# Lecture Notes: A Nanobody Against S23 Ribosomal Protein

The target is the bacterial S23 ribosomal protein, and the binder is a nanobody, each numbered sequentially along its own chain.

Target sequence: MRSHRQLTVWQRAIELAFAIYDLTKHFPPDEHFGLTSQLRRAAVSIPSNIAEGQSRDTRGEFRHFLGISRGSLAELQTQLVLAKGLHLGDPTAIDNCESLATEVTLMLIALQNSLPKQ

Starting nanobody: QVQLVESGGSLVQPGGSLRLSCAASGRTFDLRTMGWFRQAPGKEREFVAAITMRLGFTNYADSAKGRFTLSRDNTKNTVYLQMNSLKPDDTAVYYCAATRYYRLTSSFENADYWGQGTQVTVSS

Here is the predicted structure of the unmutated complex.
């Protein structure tokens, strides 16, 4: 893997981030420093940490940063449950984001399992 | 409302090449992914390739990898499928599909819009 831009999981994480920005674009202004900010921060962190891990010297370091991305995914998934329960945004867009988050999670698990532990 | 119009289907000899086009018109501003499916006689419609419109990320079915290249022209809301090294097994009606969602996964049920199809026939 020579560049993170060629990683399918990175590409999917970028599309998830776009979907999150499209979803939160229409959240009420009261959420500007609430779920809008939190969802966008988590969504940006996921592809950022995949790219950071890919740039490192060892497979162990790569595995570590993929773990950070998985943490941000769990955070984002929790925030989507909250957005759904609070009726924030288009419900179809929330479902699409949840589906993308699940796909990225499965890809991250598979990629981590292909790398040496510790 | 979005309309998809395919073109470029033809009769070609094995080993030949074709370029399919799909032009989207109407309310195209929220299209996120476009792609191609195909259906051979007596078979179910199957995924061929998809491209995301914003950054051009592609996904190909195993049968298409290495032989087909999907590209887009966002100024014309058009996607192109360059098909090389065509085989008789590629004979099918090729359908353009589009969705408002960010997807690279194959799924017929998730496309919002479908074209009428263009016939590709590969025979000696």
């Amino acid at each position: 893997m020579r560049s993170h831009r060629q990683l399918t999981v990175w590409q999917r994480a970028i599309e998830l981030a776009f979907a999150i920005y499209d979803l939160t674009k229409h959240f009420p202004p009261d959420e500007h420093f609430g779920l809008t900010s939190q969802l966008r921060r988590a969504a940006v962190s996921i592809p950022s940490n995949i790219a950071e891990g890919q740039s490192r010297d060892t497979r162990g370091e790569f595995r570590h940063f993929l773990g950070i991305s998985r943490g941000s995914l769990a955070e984002l998934q929790t925030q989507l449950v909250l957005a759904k329960g609070l009726h924030l945004g288009d419900p179809t867009a929330i479902d699409n984001c949840e589906s993308l988050a699940t796909e990225v999670t499965l890809m991250l698990i598979a990629l981590q399992n292909s790398l040496p532990k510790q | 409302q979005v309309q998809l119009v395919e073109s470029g289907g033809s009769l070609v000899q094995p080993g030949g090449s074709l370029r399919l086009s799909c032009a989207a018109s109407g309310r195209t501003f929220d299209l996120r992914t476009m792609g191609w499916f195909r259906q051979a006689p007596g078979k179910e419609r199957e995924f061929v390739a998809a491209i995301t419109m914003r950054l051009g990320f592609t996904n190909y079915a195993d049968s298409a990898k290495g032989r087909f290249t999907l590209s887009r022209d966002n100024t014309k809301n058009t996607v192109y499928l360059q098909m090389n090294s065509l085989k008789p097994d590629d004979t099918a009606v090729y359908y353009c599909a589009a969705t408002r969602y960010y997807r690279l996964t194959s799924s017929f049920e998730n496309a919002d819009y479908w074209g009428q199809g263009t016939q590709v026939t590969v025979s000696s």

Every structure and every outcome below was computed, not measured: changes in binding reflect how a structure prediction model scored the interface of each variant.

## 1. Mutant R32Y/Y101F

The first mutant changed two binder residues. Arg32, in CDR1, formed a salt bridge with the target's Asp22. Tyr101, in CDR3, lay against the target's Thr92 and Asn96. The mutations put tyrosine at 32 and phenylalanine at 101.

For R32Y/Y101F, predicted affinity for the target fell sharply relative to the running best, which stayed the starting design. The model could not place the mutant reliably, so no new contacts can be read. Tyrosine lacks the positive charge that paired with Asp22, which may explain the loss, but the two mutations were not separated here.

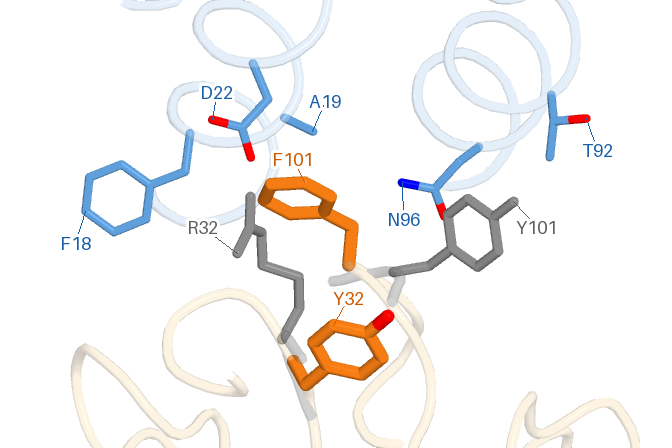
Close-up of R32Y and Y101F, with the old side chains in gray, the new ones in orange and target residues Phe18, Ala19, Asp22, Thr92 and Asn96 in blue; the variant is laid onto the earlier design's pose. Dashes in these pictures mark polar contacts in a single prediction; a bond that most other predictions lack is treated as absent in the text.

## 2. Mutant R32L

This mutant changed Arg32 alone, replacing the partner of target Asp22 with leucine, a side chain of fair size but no charge.

Versus the running best, R32L was probably a much weaker binder, and it was dropped. Again the model gave no trustworthy placement. The likely reason is that a nonpolar side chain cannot replace a charged partner for Asp22.

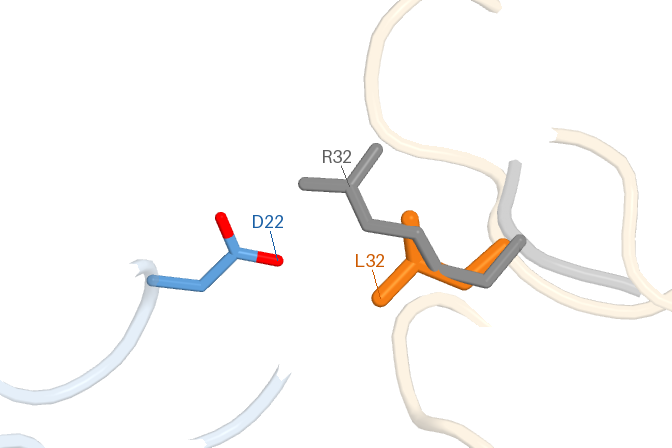
Close-up of R32L beside target residue Asp22.

## 3. Mutant T52S

Thr52, in CDR2, packed against the target's Glu15. The mutation to serine removed one methyl group and kept the hydroxyl.

The short version for T52S: likely much better binding. It became the running best. Ser52 itself made only slight contact with Glu15. The gains appeared elsewhere: the binder's Leu55 now packed on the target's Ile14 and Glu15, and Tyr101 formed a hydrogen bond to Asp90. Perhaps the smaller side chain let its neighbors settle more closely against the helix.

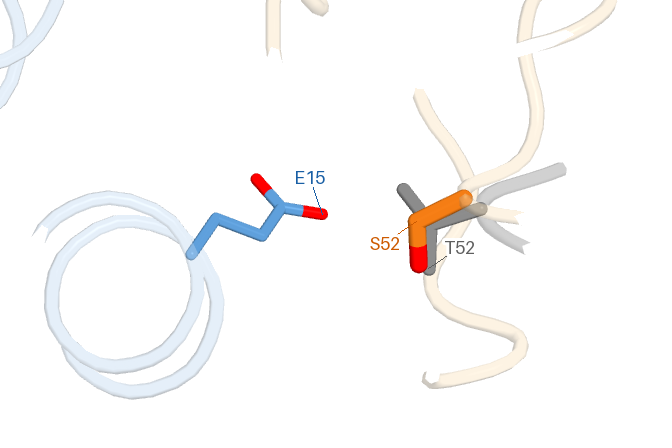
Close-up of T52S beside target residue Glu15.

## 4. Mutant R54K/Y101I

In the new running best, Arg54 of CDR2 only grazed the target's Asp22. Tyr101 was busier, with its hydrogen bond to Asp90 and packing on Thr92, Ala93 and Asn96. The mutations were lysine at 54, which keeps the charge, and isoleucine at 101, which gives up the ring and the hydroxyl.

Applied to this binder, R54K/Y101I was predicted to be detrimental to binding the target, and it was not kept. Lys54 packed on Phe18, but Ile101 touched only Asn96. The shrunken contact at 101 is a plausible cause, though the pair cannot be split.

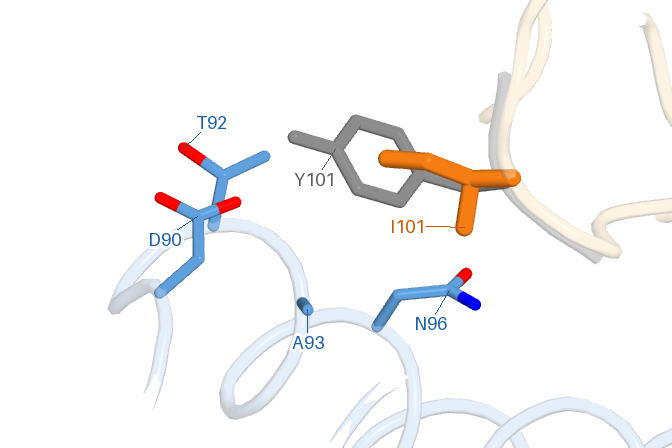
Close-up of Y101I with target residues Asp90, Thr92, Ala93 and Asn96.

## 5. Mutant R32Y

Here the tyrosine at 32 was tried alone, in the background that carried Ser52. Arg32 still held its salt bridge with the target's Asp22.

For R32Y, predicted affinity for the target fell sharply relative to the running best, which was unchanged. No dependable placement emerged. This isolated the mutation: tyrosine at 32 was enough to cause a large predicted loss, consistent with a need for positive charge opposite Asp22.

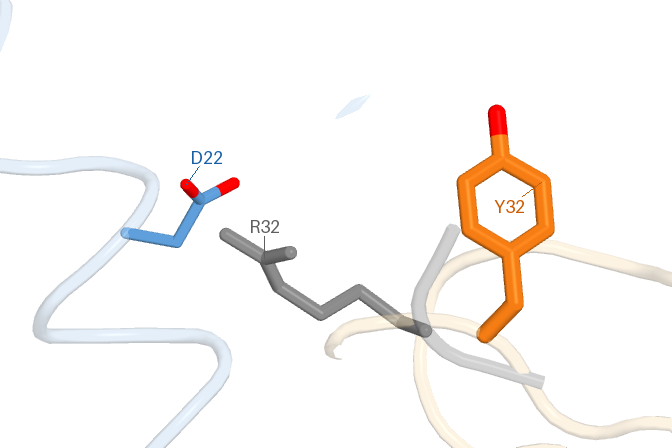
Close-up of R32Y beside target residue Asp22.

## 6. Mutant R54H/F57L

Two CDR2 residues changed together. Arg54 made slight contact with the target's Asp22, while Phe57 packed broadly across Trp10, Gln11, Ile14 and Glu15. The mutations introduced histidine at 54 and leucine at 57.

Versus the running best, R54H/F57L was probably a much weaker binder, and it was set aside. His54 packed on Phe18, and Ser52 gained a hydrogen bond to Glu15. Leu57, however, touched Gln11, Arg12 and Glu15 but no longer Trp10 or Ile14, and the binder's Leu104 lost its packing on Glu15. Losing the aromatic ring beside Trp10 may have mattered, but this mutant alone cannot show it.

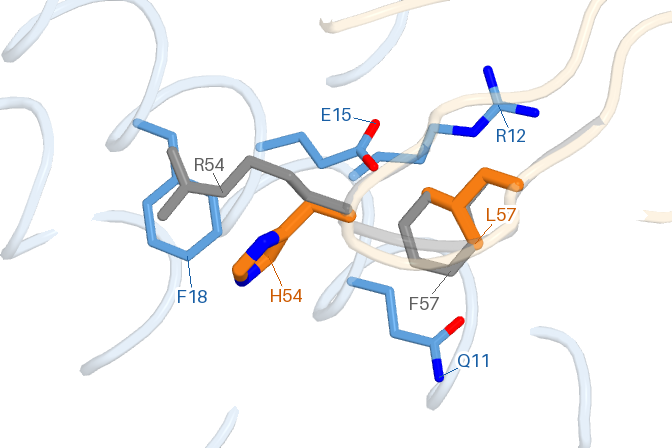
Close-up of R54H and F57L with target residues Gln11, Arg12, Glu15 and Phe18, the old binder laid onto the new pose.

## 7. Mutant F57L

The next mutant tested F57L alone. Phe57 started from the same broad contact with the target's Trp10, Gln11, Ile14 and Glu15.

The short version for F57L: likely worse binding. The running best stood. Leu57 kept Gln11 and Glu15 but lost Trp10 and Ile14. Ser52 again gained a hydrogen bond to Glu15, and Leu104 again lost its packing there. Leucine is nonpolar too, so the likelier deficit is the size and flatness of the aromatic ring.

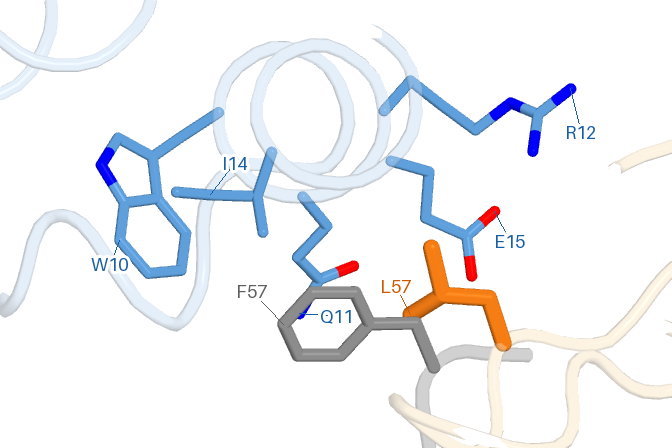
Close-up of F57L with target residues Trp10, Gln11, Arg12, Ile14 and Glu15.

## 8. Mutant L55G

Leu55, in CDR2, packed on the target's Ile14, Glu15 and Phe18. The mutation to glycine removed the whole side chain.

Applied to this binder, L55G was predicted to be strongly detrimental to binding the target, and it was not carried forward. The model found no reliable placement. The simplest inference is that Ile14 and Phe18 lost a nonpolar partner that glycine cannot supply.

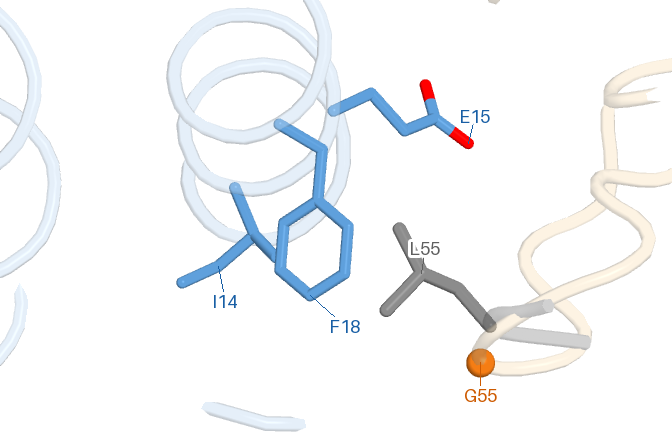
Close-up of L55G with target residues Ile14, Glu15 and Phe18, the variant laid onto the earlier design's pose.

## 9. Mutant T99D/Y101L

Both mutations fell in CDR3. Thr99 had no steady contact with the target. Tyr101 hydrogen-bonded to Asp90 and packed on Thr92, Ala93 and Asn96. They became aspartate and leucine.

For T99D/Y101L, predicted affinity for the target rose relative to the running best, and the mutant took its place. Asp99 still had no steady contact, so its contribution is unexplained. Leu101 gave up the hydrogen bond but kept all three packing partners, and Ser52 gained a hydrogen bond to Glu15. Leucine may suit this packing surface well, though the two mutations were never tested apart.

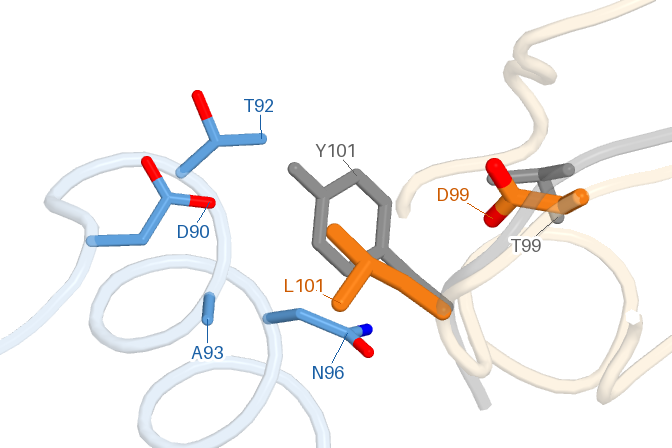
Close-up of T99D and Y101L with target residues Asp90, Thr92, Ala93 and Asn96.

## 10. Mutant F57L/R103G

F57L returned in the new background, now paired with a CDR3 mutation. Phe57 still covered the target's Trp10, Gln11, Ile14 and Glu15, and Arg103 packed on Asn96. Glycine replaced Arg103.

Versus the running best, F57L/R103G was probably the weaker binder, and it was rejected. Leu57 held only Gln11, and Gly103 made faint contact with Glu15 and Leu100. Thr105 gained packing and a hydrogen bond at Glu103, but Ser52 lost its hydrogen bond to Glu15 and Tyr102 its packing there. The reduced contact at 57 fits the earlier single mutant; the share due to R103G is unknown.

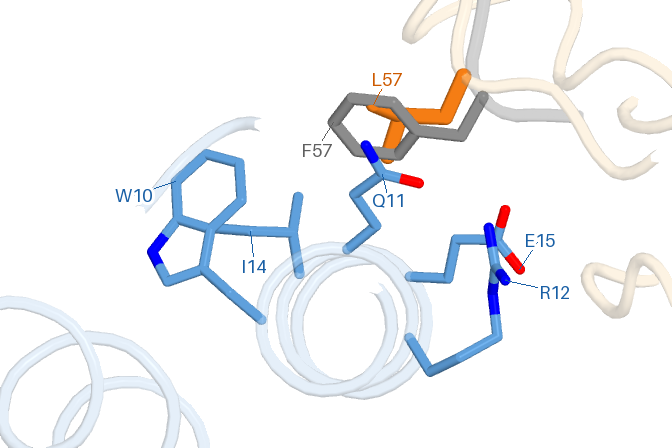
Close-up of F57L with target residues Trp10, Gln11, Arg12, Ile14 and Glu15.

## 11. Mutant R54Q/L104S

Arg54 now packed on the target's Phe18 and formed a salt bridge with Asp22. Leu104, in CDR3, had no steady contact. The mutations were glutamine at 54, losing the charge, and serine at 104, exchanging a nonpolar side chain for a small polar one.

The short version for R54Q/L104S: likely better binding. It became the running best. Gln54 merely brushed Phe18, but Ser104 packed on Ser99 and Leu100 and hydrogen-bonded to Ser99. Thr105 hydrogen-bonded to Glu103 through both backbone and side chain. Arg32 now also sat near Lys25, a like charge. A small polar residue seems a good match for Ser99, but the credit remains shared.

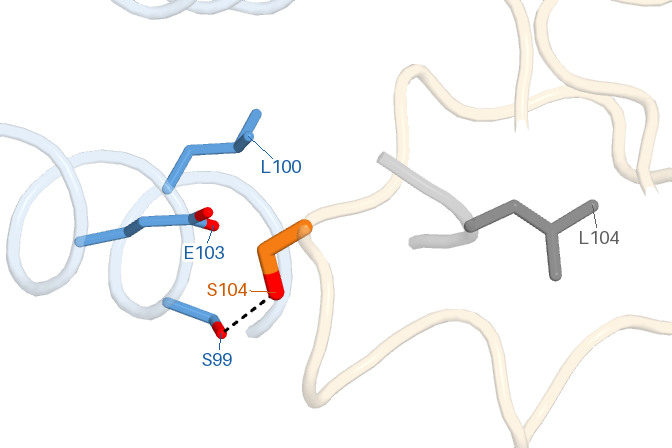
Close-up of L104S with target residues Ser99, Leu100 and Glu103, the old binder laid onto the new pose.

## 12. Mutant L55V/L101F

Leu55 packed on the target's Ile14, Glu15 and Phe18, and Leu101 on Ala93 and Asn96. The mutations gave a shorter side chain at 55, valine, and an aromatic one at 101, phenylalanine.

Applied to this binder, L55V/L101F was predicted to be strongly detrimental to binding the target, and the running best held. Val55 kept only Phe18. Phe101 added Thr92 to its contacts, and Ser104 packed on Glu103. Meanwhile, hydrogen bonds vanished from Thr105's backbone to Glu103, from Ser106 to Ser99 and from Ser107 to Asn96. Valine may be too short to reach Ile14, but the two effects are tangled.

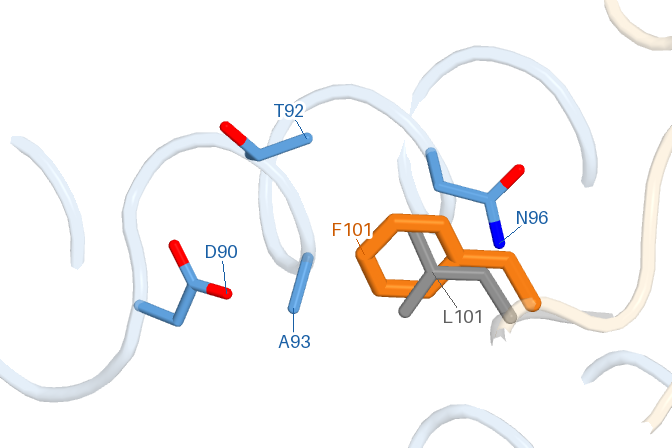
Close-up of L101F with target residues Asp90, Thr92, Ala93 and Asn96.

## 13. Mutant R32G

Arg32 still paired with the target's Asp22, with Lys25 close by. Glycine removed the side chain, and with it both the attraction and the nearby like charge.

For R32G, predicted affinity for the target fell sharply relative to the running best, which was kept. No reliable placement was found. Apparently relief from Lys25 did not make up for losing the partner of Asp22.

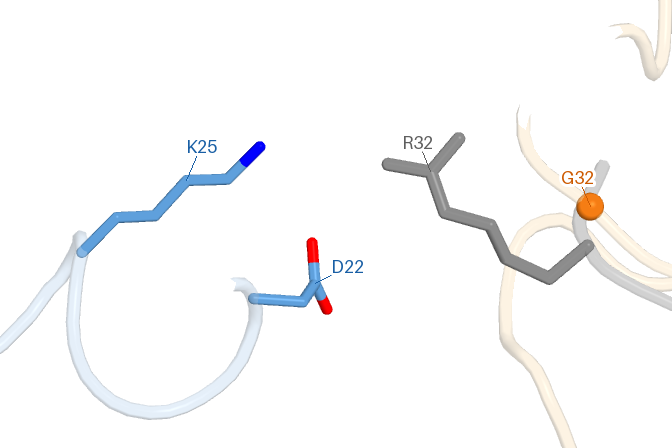
Close-up of R32G with target residues Asp22 and Lys25.

## 14. Mutant R103W/S104N

Arg103 made only light contact with the target's Asn96 and Leu100. Ser104 hydrogen-bonded to Ser99 and packed on Ser99 and Leu100. The mutations were tryptophan at 103 and asparagine, a larger polar residue, at 104.

Versus the running best, R103W/S104N was probably the weaker binder, and it went no further. Trp103 packed on Arg12 and hydrogen-bonded to it through its backbone, but Asn104 touched only Leu100. Two other hydrogen bonds disappeared, from Thr58's backbone to Arg12 and from Ser106 to Ser99. The lost polar contacts at Ser99 may outweigh the new ones at Arg12.

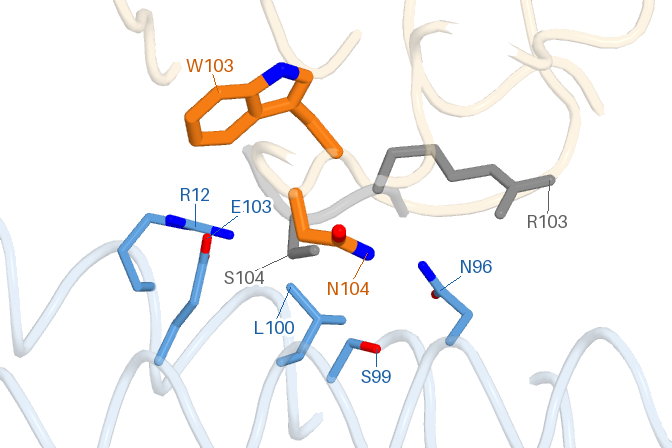
Close-up of R103W and S104N with target residues Arg12, Asn96, Ser99, Leu100 and Glu103.

## 15. Mutant Q54R/S104R

Gln54 barely met the target's Phe18, while Ser104 held Ser99 and Leu100. Both became arginine, which restored the original residue at 54 and placed a long, charged one at 104.

The short version for Q54R/S104R: likely much worse binding. The running best remained. Arg54 found no steady contact. Arg104 formed a salt bridge with Glu103 but left Ser99 and Leu100. Ser52 lost its packing on Glu15, and Thr58 its backbone hydrogen bond to Arg12. One new salt bridge evidently did not compensate, perhaps because arginine is too bulky for the site serine filled.

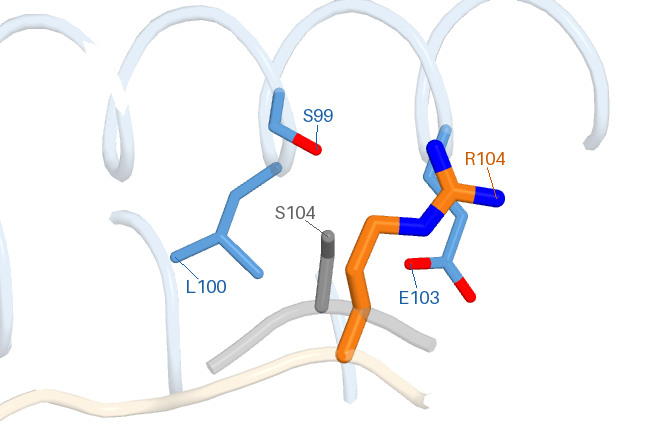
Close-up of S104R with target residues Ser99, Leu100 and Glu103.

## 16. Mutant R32E/T58R

The last mutant reversed the charge at 32, where Arg32 paired with the target's Asp22 near Lys25. It also changed Thr58 of CDR2, whose backbone hydrogen-bonded to Arg12, to arginine.

Applied to this binder, R32E/T58R was predicted to be strongly detrimental to binding the target, and it was discarded. The model offered no dependable placement. Glutamate would be expected to repel Asp22, though T58R may have contributed.

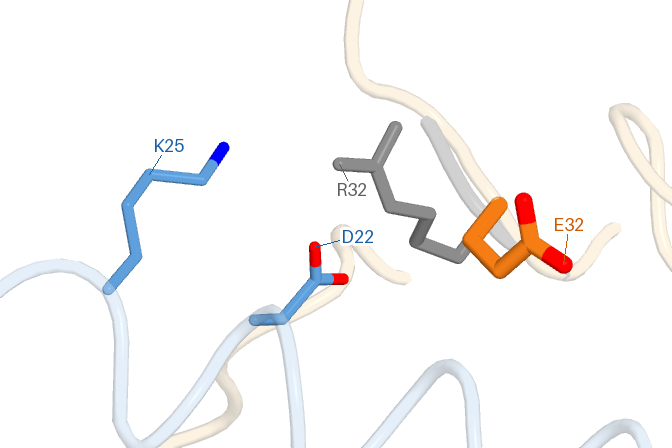
Close-up of R32E with target residues Asp22 and Lys25, the variant laid onto the earlier design's pose.

## The Final Design

The overall best was the R54Q/L104S mutant, which also carried T52S, T99D and Y101L. It was predicted to bind far better than the starting design.

Final nanobody: QVQLVESGGSLVQPGGSLRLSCAASGRTFDLRTMGWFRQAPGKEREFVAAISMQLGFTNYADSAKGRFTLSRDNTKNTVYLQMNSLKPDDTAVYYCAADRLYRSTSSFENADYWGQGTQVTVSS

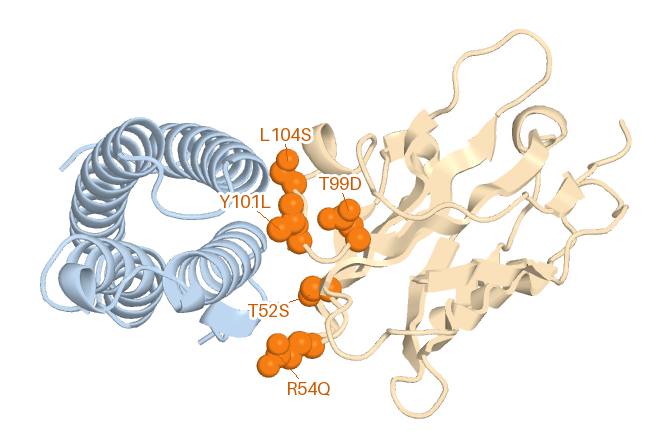
The whole final complex, with the target in pale blue, the binder in pale orange and the side chains that differ from the start as orange spheres.

## What This Target Wants from a Binder

The predictions favor a positive charge at binder position 32, facing the target's Asp22. Tyrosine, leucine and glycine each failed there alone, and glutamate failed alongside T58R. Lysine was not tried.

They also favor a nonpolar CDR2 surface against the target's first helix. Position 57 wants phenylalanine over Trp10 and Ile14; leucine was worse alone and in both pairs. Position 55 wants leucine against Ile14, Glu15 and Phe18. Glycine failed alone, while the case against valine is clouded by its partner. At 52, small serine was preferred to threonine.

In CDR3, leucine at 101 and serine at 104 belong to the best design, facing Ala93 and Asn96, and Ser99 and Leu100, respectively. Both arrived in pairs, so the support is less direct. Larger polar or charged residues at 104 appeared only in losing pairs. Around them, Tyr102, Thr105, Ser106 and Ser107 add contacts worth preserving, though none was itself mutated.

Position 54 seems not to need its charge: the best design has glutamine there. The general caution is to avoid trading a well-fitted contact for a new charge or a bigger side chain, since a single added salt bridge or aromatic contact did not rescue the predicted binding here.